Researcher: Which surface of the STAS/SEC14 domain-containing protein from Anaerolineae does this 91-residue minibinder cover?

Target: MPIDIKWLDDLETIFCYKVIFPWSLDDVYNALNQGDVAAEQGNVPVAIVFDVKEAGMIPRSFMTVMRELREHRNPDIQLRVFVGPNRIIRLVYDLANRAFPDLLEGMVIKETIQEAYDYIVENSTGDIGKLTADD

Starting binder: DDEERSRARIEYRGGRVRIEATVPLRDVSRESLADIAELALLAVQPEIDRNPNMEAVIRLREDEDGEELILEIRPRRRDGVLVIIVEVIRR

Predicted complex (target, then binder):
């Protein structure tokens, strides 16, 4: 699946989008809709993780993807973390942050899921569950 | 330190903006180049608005062998439309 969706913790407080190359704008729309359904059936997550370790090359129309992420932004979610961007994704992130500082407001980059988890535990309010086995 | 090393550097000199980054060139695709060019232009939009003949040069350098991919970006205004010419040079 191009974008895999799962909870990272046993209390369902950290929602993860795992992005796997190749992926498309339609895959993003589908993933965001699935996340909305999950949130409507349960609690809004404390944090969202975008695991991009396997995202590969950035597809065309990536600016539309960034705008969709911004428009889908739930203000009740406290933290957003990108995990494992390659240098191309990091370059694009840096340029996007300069071009549209509000688009990436509050986002941070970590290298591993464990580092993202540690950051979320340290910087959020409320009870964060224990990290479950990935995959 | 990895954050500083990965950060794109932007310099303005002589009517030209230069953007430099070190990236693995094997990960650079045609689609990536188009998005990088568009973002670079958006990142420097205030300078382009003030100088319609401003050129941008994006220099992507391979860390180990110094190979470069150079994008020359020339925004031009024609009949009230901004036309962007992108040339790609591999060295």
């Amino acid at each position: 699946m191009p974008i895999d969706i799962k909870w990272l913790d046993d209390l369902e407080t950290i929602f993860c989008y795992k992005v796997i190359f190749p992926w498309s704008l339609d895959d993003v729309y589908n993933a965001l809709n699935q996340g909305d359904v999950a949130a409507e059936q349960g609690n809004v997550p404390v944090a969202i993780v975008f695991d991009v370790k396997e995202a590969g090359m950035i597809p065309r129309s990536f600016m539309t993807v960034m705008r969709e992420l911004r428009e889908h932004r739930n203000p009740d979610i406290q933290l957003r973390v990108f995990v494992g961007p390659n240098r191309i994704i990091r370059l694009v992130y840096d340029l996007a942050n300069r071009a549209f500082p509000d688009l990436l407001e509050g986002m941070v980059i970590k290298e591993t899921i464990q580092e993202a988890y540690d950051y979320i535990v340290e910087n959020s309010t409320g009870d964060i569950g224990k990290l479950t086995a990935d995959d | 330190d990895d954050e500083e090393r990965s950060r794109a550097r932007i310099e303005y000199r002589g009517g030209r903006v230069r953007i430099e980054a070190t990236v693995p060139l094997r990960d650079v695709s045609r689609e990536s180049l188009a998005d990088i060019a568009e973002l670079a232009l958006l990142a420097v939009q205030p300078e382009i608005d003030r100088n319609p003949n401003m050129e941008a040069v994006i220099r992507l350098r391979e860390d180990e062998d110094g190979e470069e991919l150079i994008l020359e970006i020339r925004p031009r205004r024609r009949d009230g439309v901004l036309v962007i010419i992108v040339e790609v040079i591999r060295r």

Modeller: It covers the target helix from Arg87 to Ala99, the adjoining Phe100, and a neighbouring stretch around Arg60 and Met63. The surface mixes hydrophobic side chains with arginines. Every structure and outcome here is computed, with no binder made or measured.

Researcher: Each step edits the parent, the best binder so far. What does p.Ala21Leu do in its second strand?

Modeller: It is predicted to be deleterious. Ala21 rests against target Leu91, and with leucine there is no reliable pose. Space may be too tight for the larger side chain.

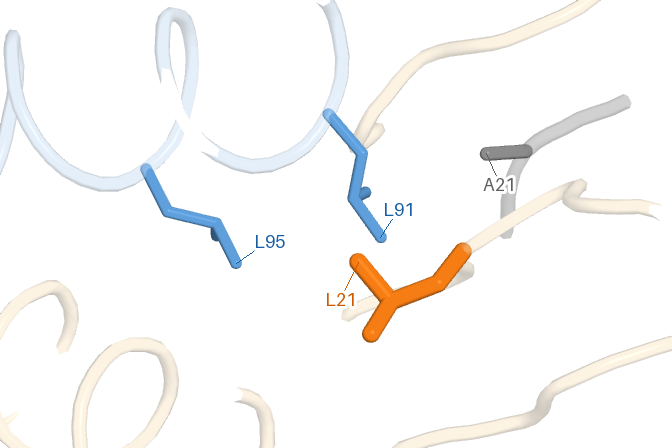
The edit p.Ala21Leu near target Leu91 and Leu95, with the old side chain gray, the new one orange and target residues blue. Here and below, any dashes link polar atoms that lie close in one sampled model; a bond that most other predictions lack is treated as absent in the text.

Researcher: What about p.Ser6Asn in the first helix, with p.Glu31Asp and p.Ile36His in the second?

Modeller: Predicted binding is far worse, and the binder's placement becomes uncertain. In the parent, Ser6 grazes target Arg87, Arg90 and Asp94, Glu31 meets target Arg60, and Ile36 touches target Leu91. Polar histidine may suit that leucine poorly, but the edits cannot be separated.

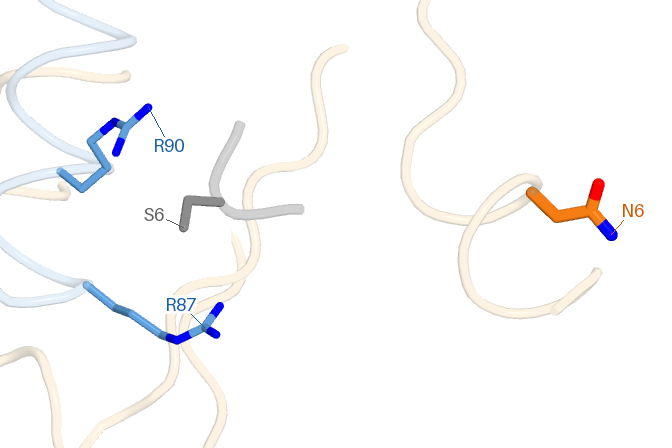
The edit p.Ser6Asn, laid onto the parent's pose, near target Arg87 and Arg90.

Researcher: And the loop edits p.Ala8Arg and p.Asp27Pro?

Modeller: The pair is predicted to be deleterious. Ala8 sits at the edge of target Leu91, Asp94 and Leu95, and Asp27 lies against target Ile88. The variant has no dependable pose; arginine's bulk or proline's backbone constraint could be responsible.

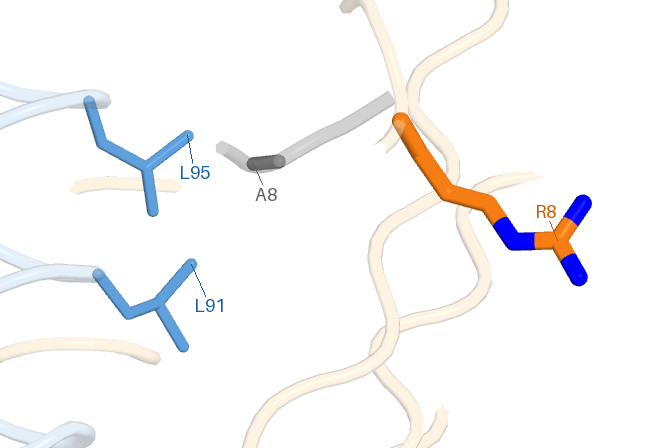
The edit p.Ala8Arg, laid onto the parent's pose, near target Leu91 and Leu95.

Researcher: How do p.Ser6Gly and p.Asp27Asn fare?

Modeller: They are predicted to be neutral, so the parent stays. Gly6 remains peripheral, and Asn27 only brushes target Ile88 and its neighbours. Binder Arg5 and Ile36 gain contacts with target Arg87 and Phe62 respectively, perhaps offsetting that looser fit.

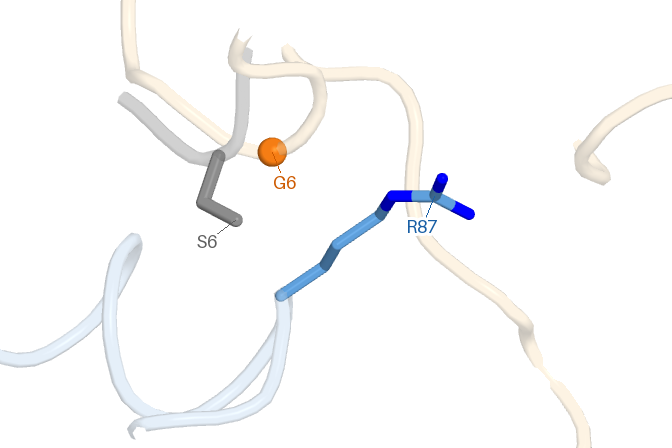
The edit p.Ser6Gly near target Arg87, with the old binder laid onto the new pose.

Researcher: What does p.Leu42Tyr do in the second helix?

Modeller: Predicted binding is about the same, and the edit is not kept. Tyrosine retains leucine's contact with target Phe100 and also reaches target Met63, without evident benefit.

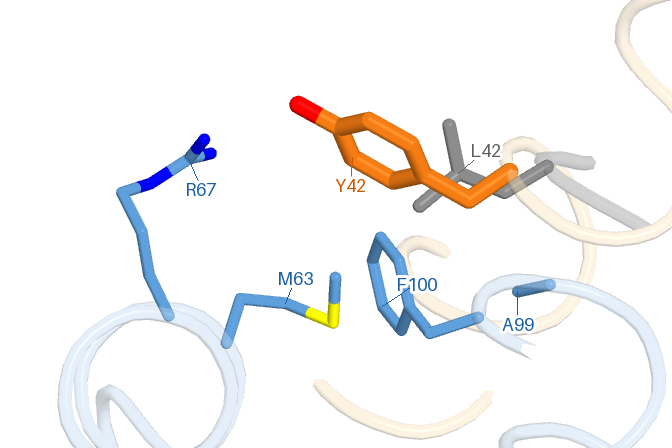
The edit p.Leu42Tyr near target Met63, Arg67, Ala99 and Phe100.

Researcher: Suppose the strands take p.Ile10Glu and p.Val23Glu, with p.Asp27Trp in the loop?

Modeller: That variant is predicted to bind worse and has no convincing pose. The parent's Ile10 leans on target Arg98, Val23 on target Arg87 and Ile88, and Asp27 on that same isoleucine. Glutamate may seem a natural partner for arginine, but arginine's stem also offers nonpolar packing. Losing that, or adding bulky tryptophan, could explain the result.

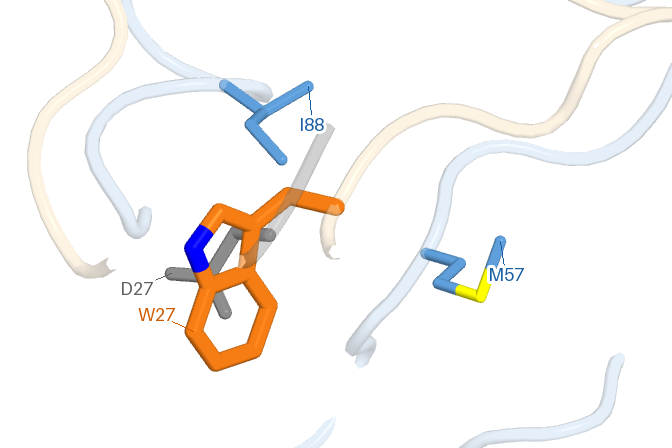
The edit p.Asp27Trp near target Met57 and Ile88.

Researcher: What follows from the helix edits p.Glu3Asn and p.Glu31Phe?

Modeller: They are predicted to be strongly deleterious, leaving the pose unresolved. Glu3 has no consistent target partner, whereas Glu31 lies along target Arg60. A long acidic side chain may matter there, although this step does not isolate it.

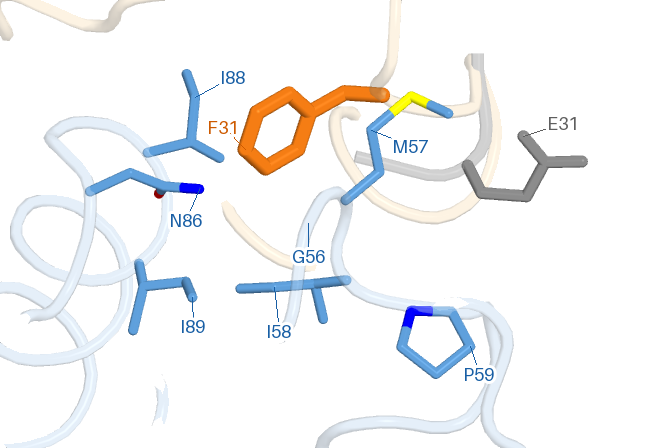
The edit p.Glu31Phe, laid onto the parent's pose, near target Met57, Ile58, Pro59 and Ile88.

Researcher: And p.Ala8Pro alone?

Modeller: It is predicted to be beneficial and gives the new parent. Where alanine only skims the target, proline settles against target Leu91 and Asp94. Its compact ring probably adds packing while stiffening the loop.

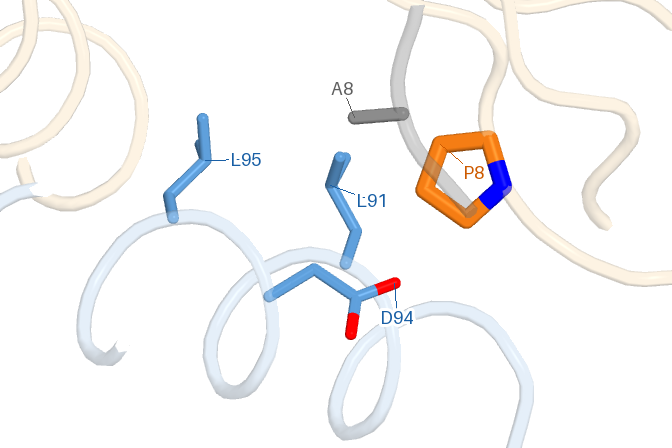
The edit p.Ala8Pro near target Leu91, Asp94 and Leu95.

Researcher: How about p.Ala21Pro with p.Glu38Asp and p.Leu42Asn in the second helix?

Modeller: Predicted binding is much worse, with no trustworthy placement. The parent's Ala21 lightly touches target Leu91, Glu38 meets target Met63, and Leu42 meets target Phe100. Proline can disrupt a strand, and short polar residues cover hydrophobic partners poorly, so any of these edits could contribute.

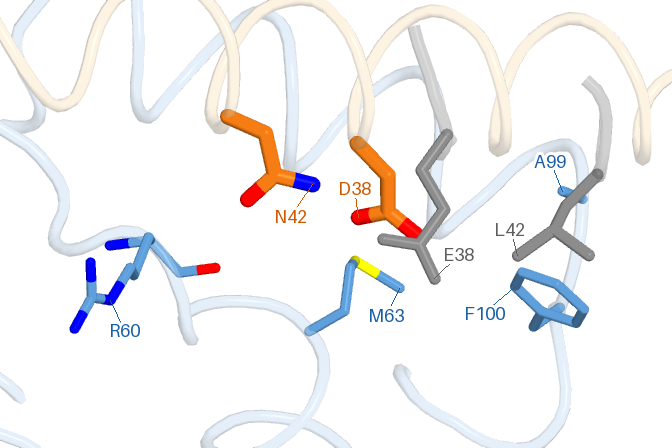
The edits p.Glu38Asp and p.Leu42Asn near target Arg60, Met63, Ala99 and Phe100.

Researcher: What does p.Leu42Tyr do on this parent?

Modeller: Here it is predicted to be deleterious. Either side chain touches target Phe100, and binder Ala21 gains firmer contact with target Leu91. The contacts do not explain the decline.

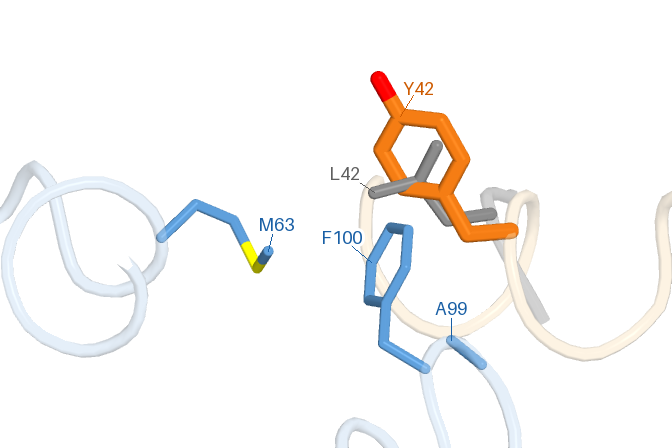
The edit p.Leu42Tyr near target Met63, Ala99 and Phe100.

Researcher: Then p.Ser29Ala in the loop, with p.Ala43Val and p.Glu47Asp in the second helix?

Modeller: The set is predicted to bind worse. Ala29 sits closer against target Met57, and Val43 adds target Leu95 and Ala99 to alanine's contact with Arg98. Asp47 loses glutamate's faint touch on that arginine. The extra contact may amount to crowding, though that is only an inference.

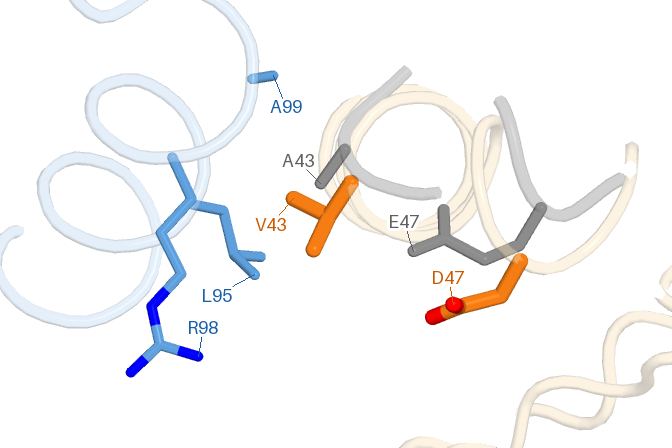
The edits p.Ala43Val and p.Glu47Asp near target Leu95, Arg98 and Ala99.

Researcher: What about p.Val23Thr and p.Ala43Leu?

Modeller: These too are predicted to be deleterious. Thr23 keeps target Ile88 but loses Arg87, while Leu43 reaches target Ala99 as well as Arg98. Binder Asp35 loses its packing with target Phe62, and binder Leu39 with target Val92, suggesting that a larger residue 43 may prop the helix away.

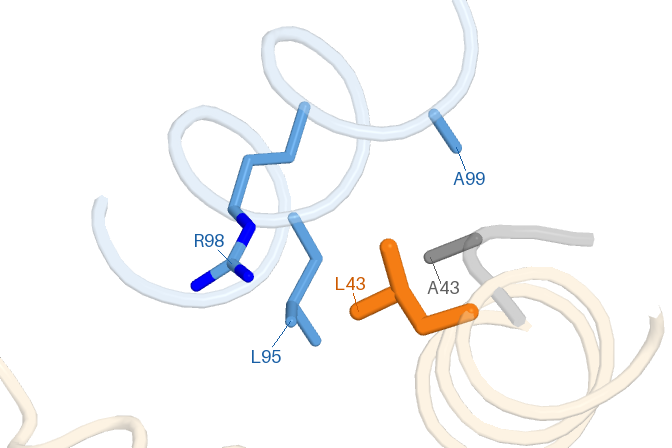
The edit p.Ala43Leu near target Leu95, Arg98 and Ala99.

Researcher: How does the binder take p.Glu3Phe, p.Tyr12Gln in the first strand, and p.Asp27Glu?

Modeller: It is predicted to bind better, and all three carry forward. Unlike glutamate, Phe3 lies against target Pro85, Arg90 and Glu111. Gln12 gives up tyrosine's hydrogen bond to target Arg98, Glu27 stays marginal, and binder Asp35 gains contact with target Ser61. The new aromatic patch is a plausible cause, but is not isolated.

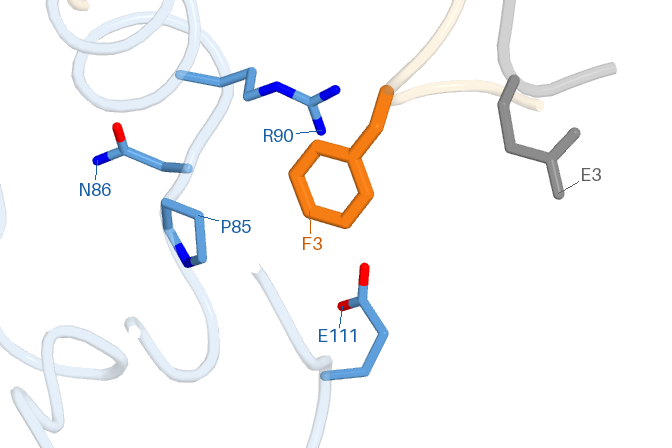
The edit p.Glu3Phe near target Pro85, Asn86, Arg90 and Glu111, with the old binder laid onto the new pose.

Researcher: And p.Leu39Phe with p.Ala43Gly, both in the second helix?

Modeller: The predicted effect is severely deleterious, and no clear pose emerges. Leu39 nestles among target Met63, Val92, Leu95, Ala96 and Phe100, while Ala43 contacts target Arg98, including a backbone hydrogen bond. Phenylalanine may overfill the pocket, and glycine may loosen the helix.

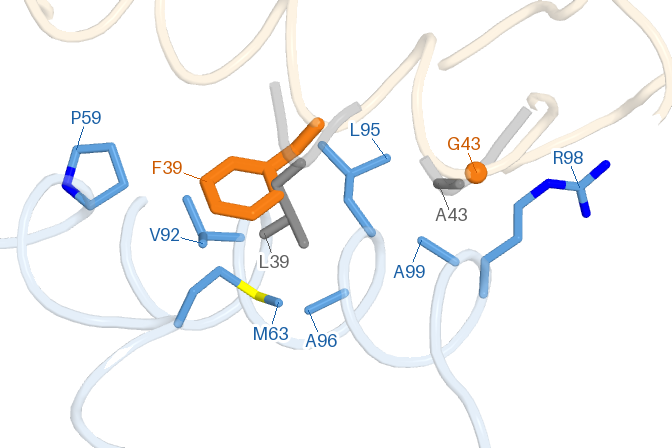
The edits p.Leu39Phe and p.Ala43Gly near target Met63, Val92, Leu95, Ala96 and Arg98.

Researcher: What comes of p.Pro24Ala in the loop, with p.Ile36Ala and p.Leu42Ile?

Modeller: Far worse binding is predicted, without a settled pose. In the parent these positions meet target Arg87, Phe62 and Phe100, respectively. The alanines remove nonpolar surface and isoleucine moves the branch point, which may weaken packing at several sites.

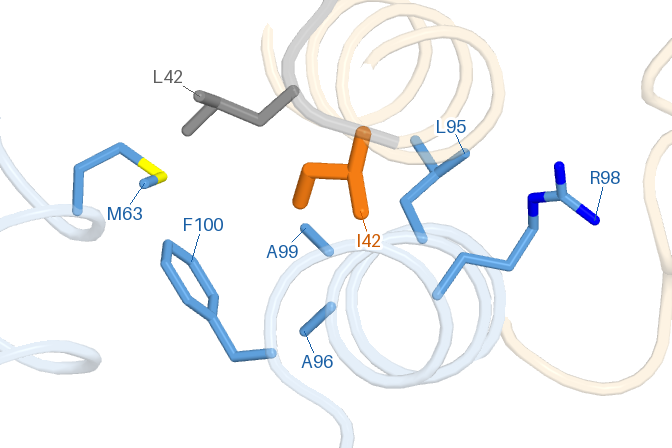
The edit p.Leu42Ile, laid onto the parent's pose, near target Met63, Ala99 and Phe100.

Researcher: How about p.Val17Leu in the second strand and p.Asp35Ile in the second helix?

Modeller: Together they are predicted to be beneficial, and both are kept. Leu17 reaches target Arg98, which valine does not. Ile35 trades aspartate's hydrogen bonds to the target backbone at Ser61 and Phe62 for packing against target Ile58, Phe62 and Val92. Binder Gln12 gains a hydrogen bond to target Arg98, while binder Glu38 loses a salt bridge to target Arg67. Hydrophobic burial may outweigh the lost polar bonds, though neither edit can take sole credit.

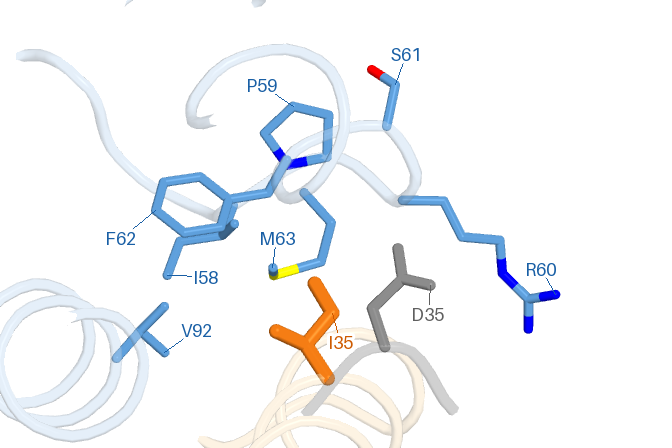
The edit p.Asp35Ile near target Ile58, Ser61, Phe62 and Val92.

Researcher: And p.Leu42Tyr with the loop edit p.Met54Val?

Modeller: This pair is predicted to bind better and carries forward. Tyr42 touches target Phe100 as leucine does, and neither residue at binder position 54 has a lasting target contact. The contacts leave the gain unexplained, and tyrosine alone gives no predicted benefit on earlier parents.

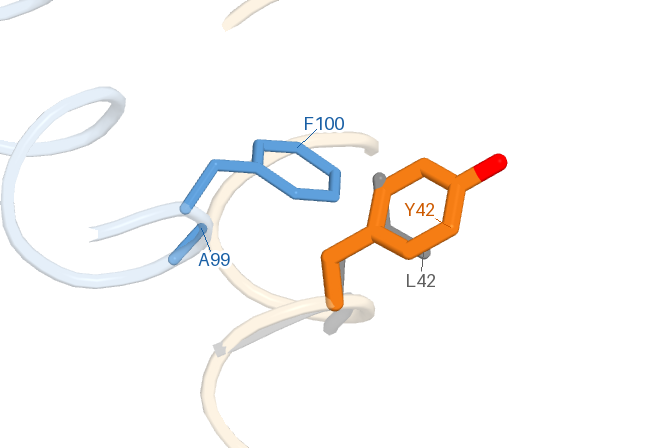
The edit p.Leu42Tyr near target Ala99 and Phe100.

Researcher: Which design comes out best overall?

Modeller: The one from that step, which has a confidently modelled interface and is predicted to bind far better than the start. It carries p.Glu3Phe, p.Ala8Pro, p.Tyr12Gln, p.Val17Leu, p.Asp27Glu, p.Asp35Ile, p.Leu42Tyr and p.Met54Val.

Final binder: DDFERSRPRIEQRGGRLRIEATVPLREVSRESLAIIAELALYAVQPEIDRNPNVEAVIRLREDEDGEELILEIRPRRRDGVLVIIVEVIRR

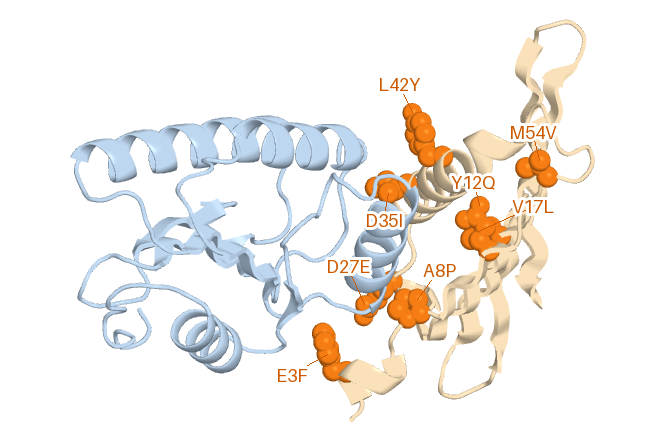
The final complex, with the target pale blue, the binder pale orange and side chains that differ from the start as orange spheres.

Researcher: So what does this target want from a binder?

Modeller: The predictions favor closely fitted hydrophobic contact. Binder Ile35, Ile36 and Leu39 supply aliphatic side chains to the target patch around Phe62, Leu91, Val92 and Leu95, with leucine or tyrosine at binder position 42 against target Phe100. Binder Pro8, Ile10 and Val23 continue the nonpolar cover along the target helix. At the edges, the favored design has aromatic Phe3 by target Pro85, polar Gln12 bonding to target Arg98, and acidic Glu31 by target Arg60.

They also favor keeping alanine at binder positions 21 and 43. Variants that enlarge Leu39, put charge at binder positions 10 and 23, or make 36 or 42 small or polar without an ample nonpolar surface are predicted to bind worse. Those cautions mostly rest on combined edits; the preferences for Pro8 over alanine and Ala21 over leucine each rest on a single edit.